# Side-chain swaps in a minibinder against Cmr5

The target was the CRISPR type III-B/RAMP module-associated protein Cmr5 from Caldiarchaeum subterraneum.

Target sequence: MSVKPAGGSQEQDLDKMVLDYAVKIGTTARRENVEKSQMEQLISSLEAYPHHVLCLPVAAAYARRQSTRGHLGRDTSRLVAEAMRELYRLNQDRNRGRVLLGLAKWVYEASDGLRISQTVNSFEEFLQLLAGSGGR

Starting binder: SSDEELELYSDEKARKKARRGLYLLINYYTDYMSKKLGWNKEERKELRRDLEEIVDDFFEAVEEKVKEEEEEEDS

The predicted pose of the binder on its target:
């Protein structure tokens, strides 16, 4: 019996996982008052290590280190590290990590206008939060 | 205290950047949905337009609050 392609039918789930992690990270970073420049440095940390796959666990370690140094909040760094390790576990590479963290930065920027009092776990929840704030 | 002035309420460049970022997030989401559900281009465009309206309404409300606060400070 040949090995079933574990990821072939799961590419849609990967895209949703990326989007949801981006929401979790961006809104958590806003709630923890992470500075804009630190969000940018997360992306740069992913680019700093030359190996296109191993850059993922290196970025996870960077996020943990930045929390220890007080530059990232504890929950933000945990979520970044989790996201990078999940991509690595799923045989993803720098491109997917770059997309995830880029989307997270945009969520972070958009969250500035929101009063986020609880965890936002999905893009749909984030859209509802925007709709509730902007409409009524 | 975390009663600091929000950047979106004081910095028009920040509002513009955040708005653009939300449009890009919506584009990513609608691409995901169209692949998942087998939607054609028109169905994807309708969803994108509907979601962008949420963003537009949000920023219109932010701008109204900025105007109201300016009027209160002047009185």
């Amino acid at each position: 019996m040949s090995v079933k392609p574990a990821g072939g039918s799961q590419e849609q789930d990967l895209d949703k996982m990326v989007l949801d992690y981006a929401v979790k990270i961006g809104t958590t970073a806003r709630r923890e008052n992470v500075e804009k420049s630190q969000m940018e440095q997360l992306i740069s940390s992913l680019e700093a290590y030359p190996h296109h796959v191993l850059c993922l666990p290196v970025a996870a370690a960077y996020a943990r280190r930045q929390s220890t140094r007080g530059h990232l909040g504890r929950d933000t760094s945990r979520l970044v590290a989790e996201a990078m390790r999940e991509l690595y576990r799923l045989n993803q590479d720098r491109n997917r990590g770059r997309v995830l963290l880029g989307l997270a930065k945009w969520v972070y920027e958009a969250s500035d206008g929101l009063r986020i009092s609880q965890t936002v776990n999905s893009f749909e929840e984030f859209l509802q939060l925007l709709a509730g704030s902007g409409g009524r | 205290s975390s009663d600091e002035e929000l950047e979106l309420y004081s910095d028009e460049k920040a509002r513009k950047k955040a708005r653009r970022g939300l449009y890009l997030l919506i584009n990513y989401y609608t691409d995901y949905m169209s692949k998942k559900l087998g939607w054609n281009k028109e169905e994807r465009k309708e969803l994108r337009r509907d979601l962008e309206e949420i963003v537009d309404d949000f920023f219109e409300a932010v701008e109204e609050k900025v105007k109201e606060e300016e009027e209160e400070e002047d009185s």

Every structure and binding outcome described here was predicted by computation, and none was measured.

## K17R + K65R

Introducing K17R + K65R into the starting binder gave tighter predicted binding. Lys17, in the binder's second helix, had formed a salt bridge with target Glu109 while lying near the like-charged Lys105. Arg17 gave up both and sat near another positive target residue, Lys36. Position 65, in the third helix, had no steady contact before or after, though binder Tyr28 gained packing on target Val18. These contacts did not readily explain the gain. The mutant became the current lead.

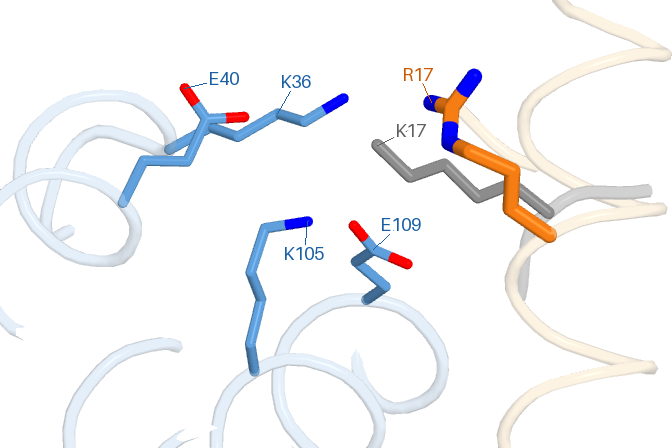
K17R near target Lys36, Glu40, Lys105 and Glu109, with the old side chain gray, the new one orange and target residues blue. These views use one predicted model apiece and draw its polar contacts as dashes; the text goes by what most predictions agree on, which may be fewer bonds.

## S1Y + A18T + F58W

S1Y + A18T + F58W appeared detrimental to predicted binding, compared with the current lead. Position 1 stayed clear of the target. In the second helix, Thr18 kept alanine's contact with target Ala110 but lost Glu109. In the third, Trp58 retained phenylalanine's packing on target Gly113, Leu114, Leu130 and Ser133 and added Gly134, while binder Leu6 lost target Asp112. The larger ring reached further, but no swap could be blamed alone.

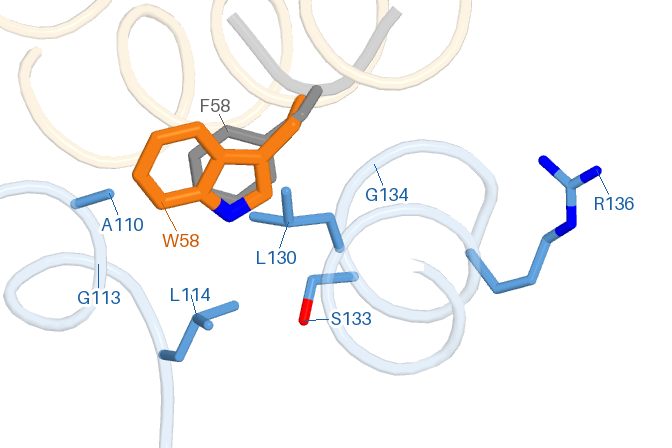
F58W beside target Gly113, Leu114, Leu130, Ser133 and Gly134.

## E4W + L6Q + I26M

With the current lead as the baseline, E4W + L6Q + I26M sharply lowered predicted affinity, leaving no reliable pose. Binder Glu4 had made no steady contact, Leu6 in the first helix had rested on target Asp112, and Ile26 in the second had grazed target Phe123. Such light contacts offered little explanation for so large a loss.

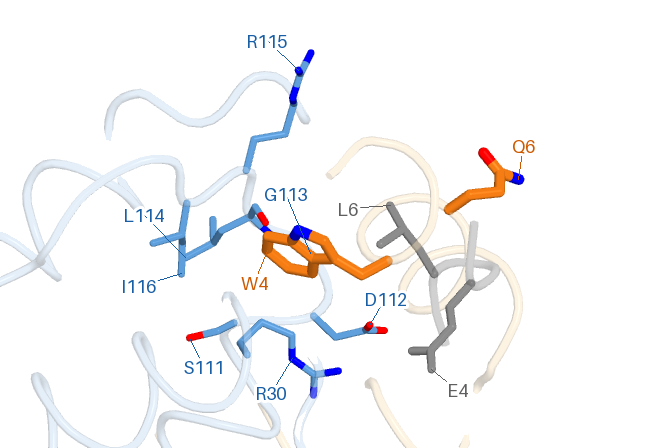
E4W + L6Q overlaid on the earlier pose, near target Asp112, Gly113, Leu114 and Arg115.

## E7M + Y32E + I54T

The binder with E7M + Y32E + I54T was predicted to underperform the current lead by far, and its placement was uncertain. Binder Glu7 had hydrogen-bonded through its backbone to target Asp112. Tyr32 had lain against target Gln12, Asp15 and Lys16, and Ile54 against Leu130 and Ala131. Glutamate at 32 may have been repelled by Asp15, and the smaller, polar threonine may have covered its hydrophobic patch poorly.

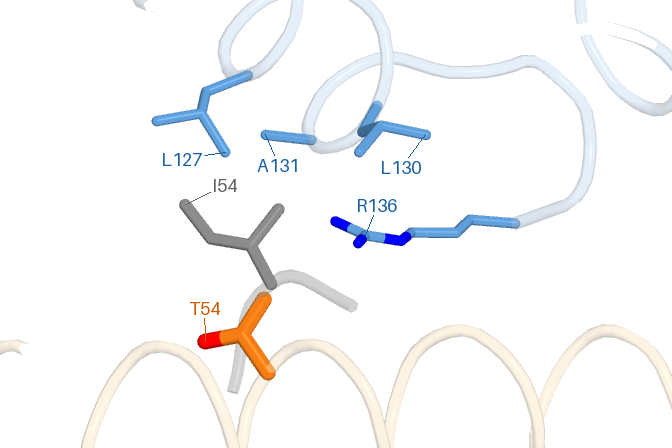
I54T overlaid on the earlier pose, near target Leu127, Leu130 and Ala131.

## E7D + I54K + A61K

Relative to the current lead, E7D + I54K + A61K made the modelled interaction much weaker, with no dependable pose. Aspartate preserved the negative charge of binder Glu7 near target Asp112, and Ala61 had no steady contact to lose. Lysine at 54 put a charge where isoleucine had met target Leu130 and Ala131. As with threonine, a polar replacement was a plausible culprit, though both mutants also changed position 7.

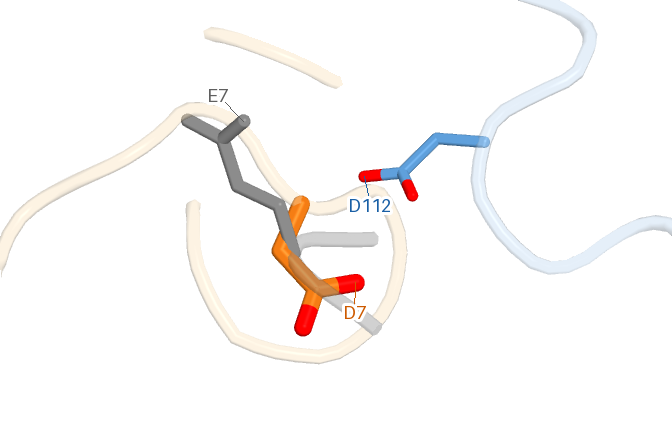
E7D beside target Asp112.

## K35E + V55W

Predicted binding with K35E + V55W worsened greatly, and the complex had no trustworthy pose. Binder Lys35, late in the second helix, had made a backbone hydrogen bond to target Gln12, and Val55 in the third had just brushed target Leu130. Reversing the charge near target Asp15 may have been costly, or tryptophan may have been too bulky for valine's place.

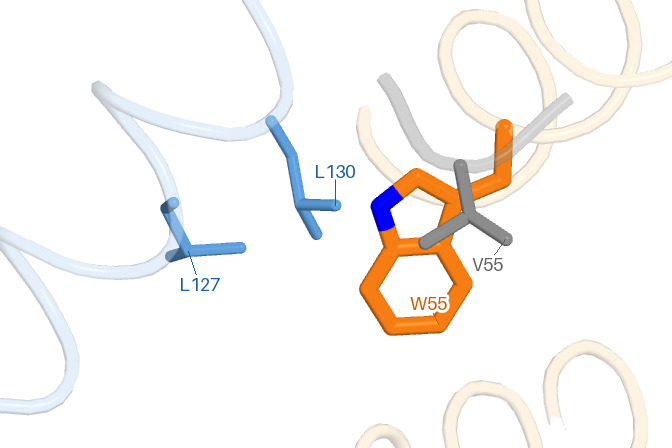
V55W overlaid on the earlier pose, near target Leu127 and Leu130.

## S1N

Introducing S1N left predicted binding about steady. The binder's N-terminal serine had no lasting contact, and asparagine only skimmed target Asn33. Binder Glu7 also ceased to sit near the like-charged target Asp112, with no evident benefit. This end residue seemed to contribute little, and the current lead stayed.

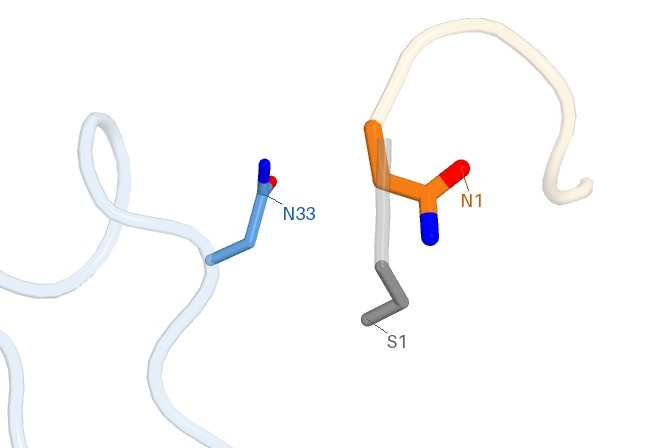
S1N near target Asn33, with the old binder overlaid on the new pose.

## L22V

L22V appeared highly detrimental to predicted binding, leaving the pose unresolved. From the binder's second helix, Leu22 had reached target Ala110, Phe126 and Leu130. Valine is also hydrophobic, but it is shorter and branches next to the backbone, which suits helices less well. Because this swap stood alone, it suggested that the site needed leucine's reach and shape as well as its greasiness.

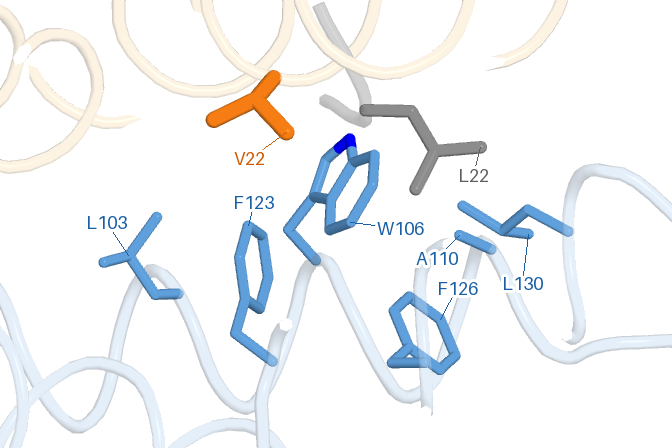
L22V among target Ala110, Phe123, Phe126 and Leu130.

## E4R + G21W

Against the current lead, E4R + G21W lowered predicted affinity. Binder Gly21, in the second helix, had scarcely met target Trp106. Trp21 packed against both Trp106 and Glu109, and Arg4 newly grazed target Gly113. The pose shifted: binder Ile26 and Phe58 gained packing, but Leu6 and Glu7 lost their contacts with target Asp112. The large indole may have wedged the binder into a poorer fit, although Arg4 could have contributed.

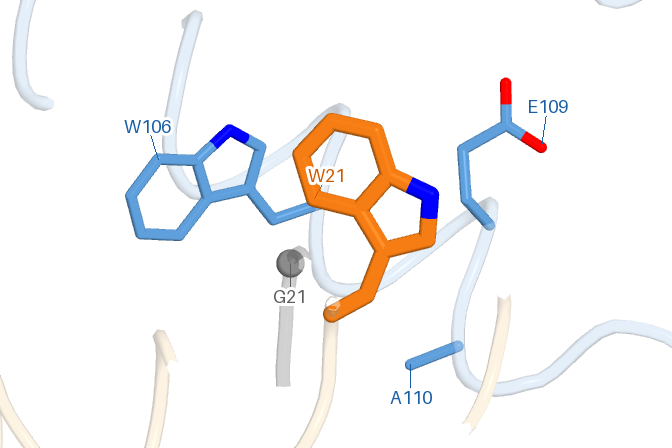
G21W facing target Trp106, Glu109 and Ala110.

## G21A

The binder with G21A was predicted to outbind the current lead by a wide margin. Alanine's methyl group packed on target Trp106, which glycine had hardly reached. Binder Tyr9 gained contact with target Gly113, and Tyr28 hydrogen-bonded to the backbone of target Asp15.

Binder Leu6 and Glu7 let go of target Asp112 here too, so that loss alone was unlikely to explain the tryptophan mutant's result. Alanine probably filled a small gap and steadied the helix without crowding it. This mutant became the current lead.

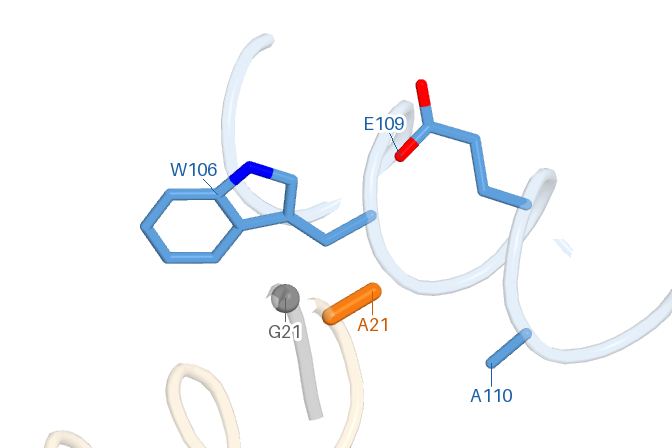
G21A facing target Trp106, Glu109 and Ala110.

## R17D + D57S + A61N

Relative to the current lead, R17D + D57S + A61N made the predicted interaction far weaker. Binder Asp17 lacked arginine's like-charge encounter with target Lys36, and Ser57 lost aspartate's faint touch on target Gly134. Asn61 hydrogen-bonded to the Gly134 backbone, where alanine had packed. The pose moved, costing binder Tyr28 its bond to target Asp15 and Phe58 its contact with Ser133. That rearrangement may have outweighed the new bond.

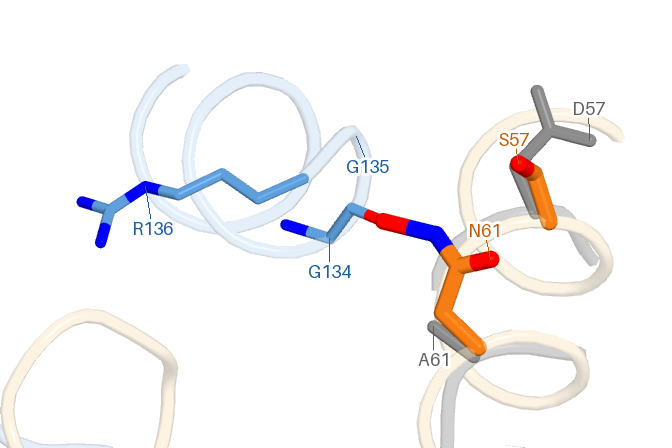
A61N + D57S near target Gly134, Gly135 and Arg136.

## Y9W + L22A + L24M

Modelled binding with Y9W + L22A + L24M worsened steeply, and no convincing pose emerged. Binder Tyr9, in the first helix, had hydrogen-bonded to the backbone of target Ala110 and packed on Asp112 and Gly113; tryptophan lacks its hydroxyl. Leu24 had rested on target Trp106. Given the valine result, shortening Leu22 further probably left a hollow over target Phe126 and Leu130.

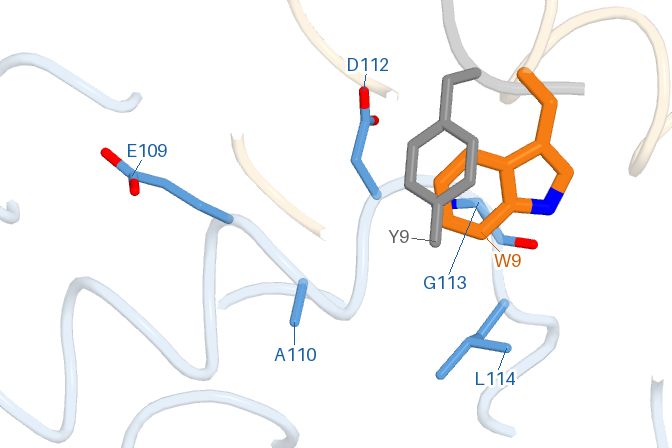
Y9W overlaid on the earlier pose, near target Ala110, Asp112 and Gly113.

## E7K + Y9F + D57L

Introducing E7K + Y9F + D57L gave much looser predicted binding. In the current lead, binder Glu7 had packed on target Gly113 and formed a salt bridge with Arg115; Lys7 did neither. Phe9 still packed on target Asp112 and Gly113 but lost the hydrogen bond to Ala110. Leu57, like aspartate, only brushed target Gly134. Extra packing by binder Leu8 and Tyr32 apparently could not replace the lost polar interactions.

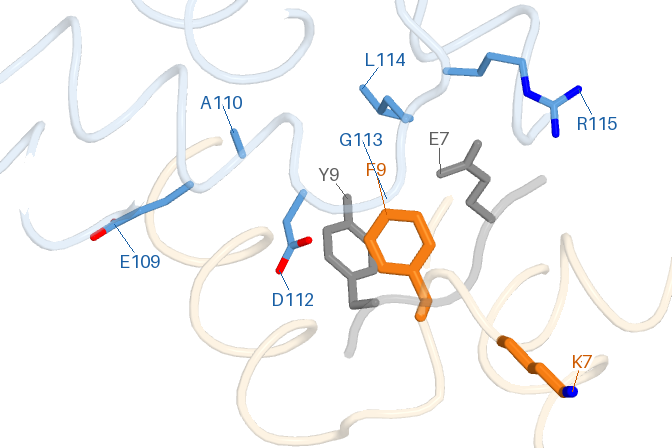
Y9F + E7K near target Ala110, Asp112, Gly113 and Arg115.

## Y9W + L24H + L25S

Y9W + L24H + L25S appeared severely detrimental to predicted binding, and the binder could not be placed with confidence. Binder Leu25 had nestled among target Leu103, Trp106, Val107 and Phe123, with Leu24 also against Trp106. Serine and histidine probably suited this hydrophobic surface poorly, though the mutant also lacked Tyr9's hydroxyl.

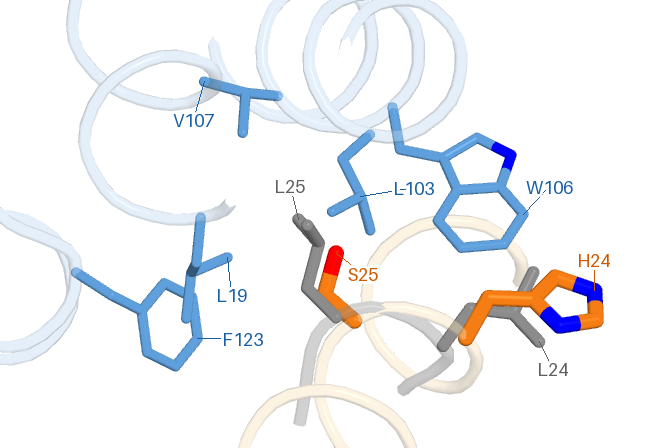
L25S + L24H overlaid on the earlier pose, near target Leu103, Trp106, Val107 and Phe123.

## E4L + E5D + A18Q

Taking the current lead as the baseline, E4L + E5D + A18Q raised predicted affinity. Binder Gln18 kept alanine's packing on target Ala110 and added hydrogen bonds to the backbones of Ala110 and Asp112. Neither glutamate in the binder's N-terminal loop had held a steady contact. Now Leu4 skimmed target Gly113, Leu114, Arg115 and Ser133, and Asp5 paired backbone to backbone with Gly113.

The pose shifted, pairing binder Asp3 with the backbone of target Arg115 and moving Tyr9's hydrogen bond to the Asp112 backbone, while Ile54 lost target Leu130. Satisfying the target loop's exposed backbone likely helped, though the credit was shared. All three swaps entered the current lead.

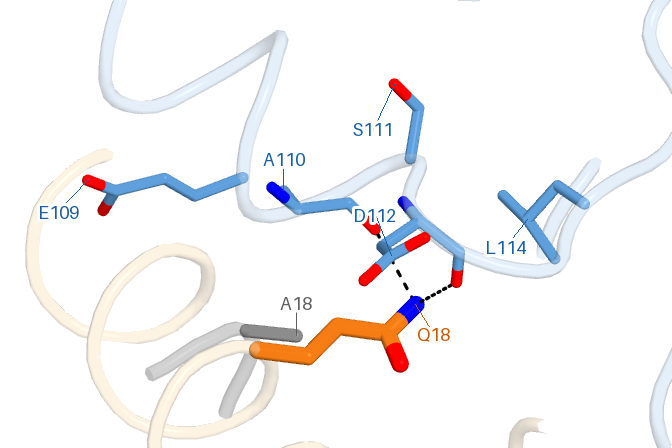
A18Q beside target Glu109, Ala110, Ser111 and Asp112.

## Y9F + L37F + F58D

The binder with Y9F + L37F + F58D fell far below the current lead in predicted binding and had no credible pose. Binder Phe58 had covered target Leu114, Leu130, Ser133 and Gly134, so aspartate probably brought a costly charge against the leucines. Phe9 could not make tyrosine's bond to target Asp112, and Leu37 had only grazed target Ala6.

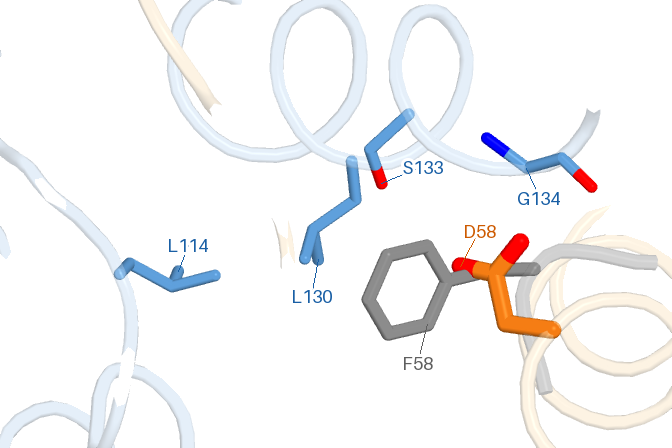
F58D near target Leu114, Leu130, Ser133 and Gly134.

## L25V + Y28R + F58Y

Relative to the current lead, L25V + Y28R + F58Y made the computed interaction much weaker and the pose unreliable. Valine shortened binder Leu25, which had reached target Trp106, Val107 and Phe123. Arginine replaced Tyr28, which had packed on target Leu19, Val99 and Leu103 and bonded to the Asp15 backbone. Tyr58 added a hydroxyl near target Leu114 and Leu130. Any of these could have spoiled the hydrophobic fit.

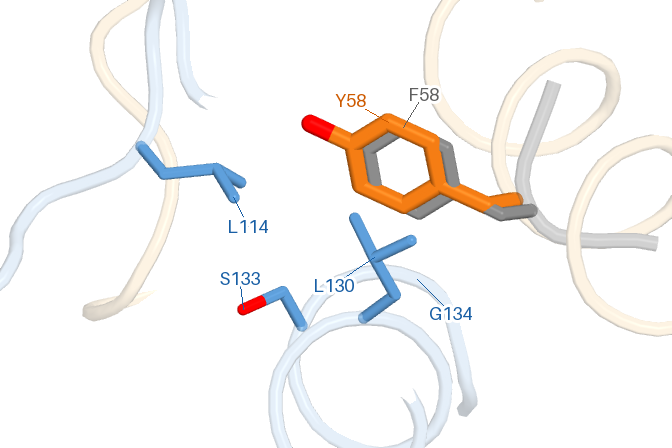
F58Y near target Leu114, Leu130, Ser133 and Gly134.

## D3N + L8R + K35R

Predicted binding with D3N + L8R + K35R improved. Binder Asn3 kept the backbone pairing with target Arg115 and added a hydrogen bond to Ser133. Arg8 preserved leucine's packing on target Asp112 and Gly113 while forming a salt bridge with Asp112. Arg35 traded lysine's packing on target Gln12 for a salt bridge with Asp15. Complementing these acidic residues plausibly helped, although no swap was tested alone. The mutant became the current lead.

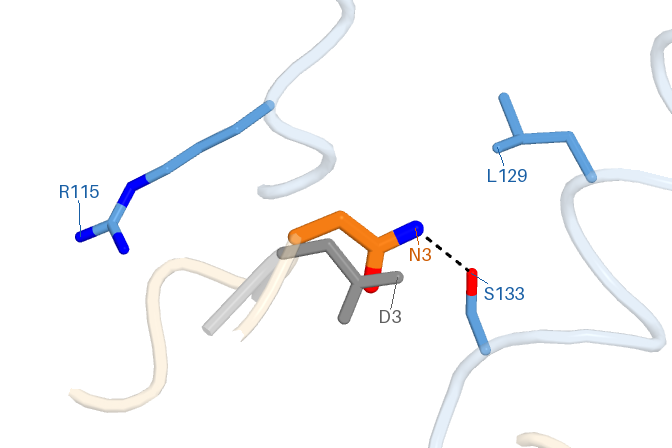
D3N near target Arg115, Leu129 and Ser133.

## The resulting binder

The best design overall carried D3N + E4L + E5D + L8R + K17R + A18Q + G21A + K35R + K65R. It was predicted to bind far better than the starting binder, with a confidently modelled interface.

Final binder: SSNLDLERYSDEKARKRQRRALYLLINYYTDYMSRKLGWNKEERKELRRDLEEIVDDFFEAVEERVKEEEEEEDS

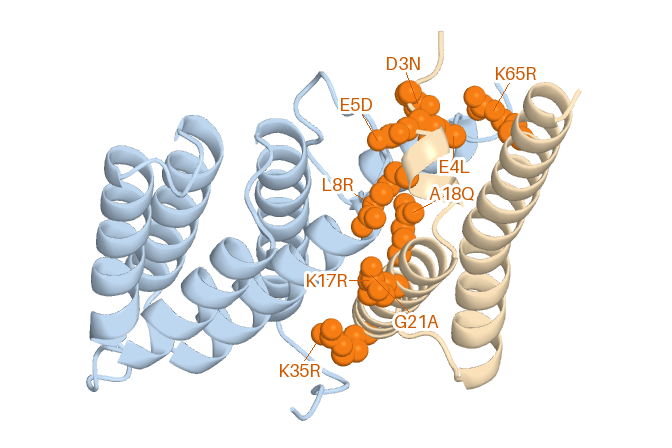
The whole final complex, with the target pale blue, the binder pale orange and side chains that differ from the start as orange spheres.

## What Cmr5 wants from a binder

The predictions favored a closely fitted hydrophobic center. The clearest evidence came from single swaps in the binder: alanine at 21 against target Trp106, and leucine at 22 against target Ala110, Phe126 and Leu130. Combined swaps also pointed toward keeping binder Leu24, Leu25, Tyr28, Tyr32, Ile54 and Phe58. Binder Tyr29 and Leu51 contacted the target as well but were never varied.

Around that center, the models favored polar partners for the target's loop from Asp112 to Arg115: binder Tyr9's hydroxyl, Gln18's amide and backbone pairing from positions 3 and 5. They also favored complementary charges, with binder Arg8 at target Asp112, Arg35 at Asp15 and Asp5 at Arg115.

The predictions argued against shortening Leu22 and, less conclusively, against shrinking Leu25, placing a bulky ring at 21, removing Tyr9's hydroxyl, or putting polar or charged groups at 54 and 58.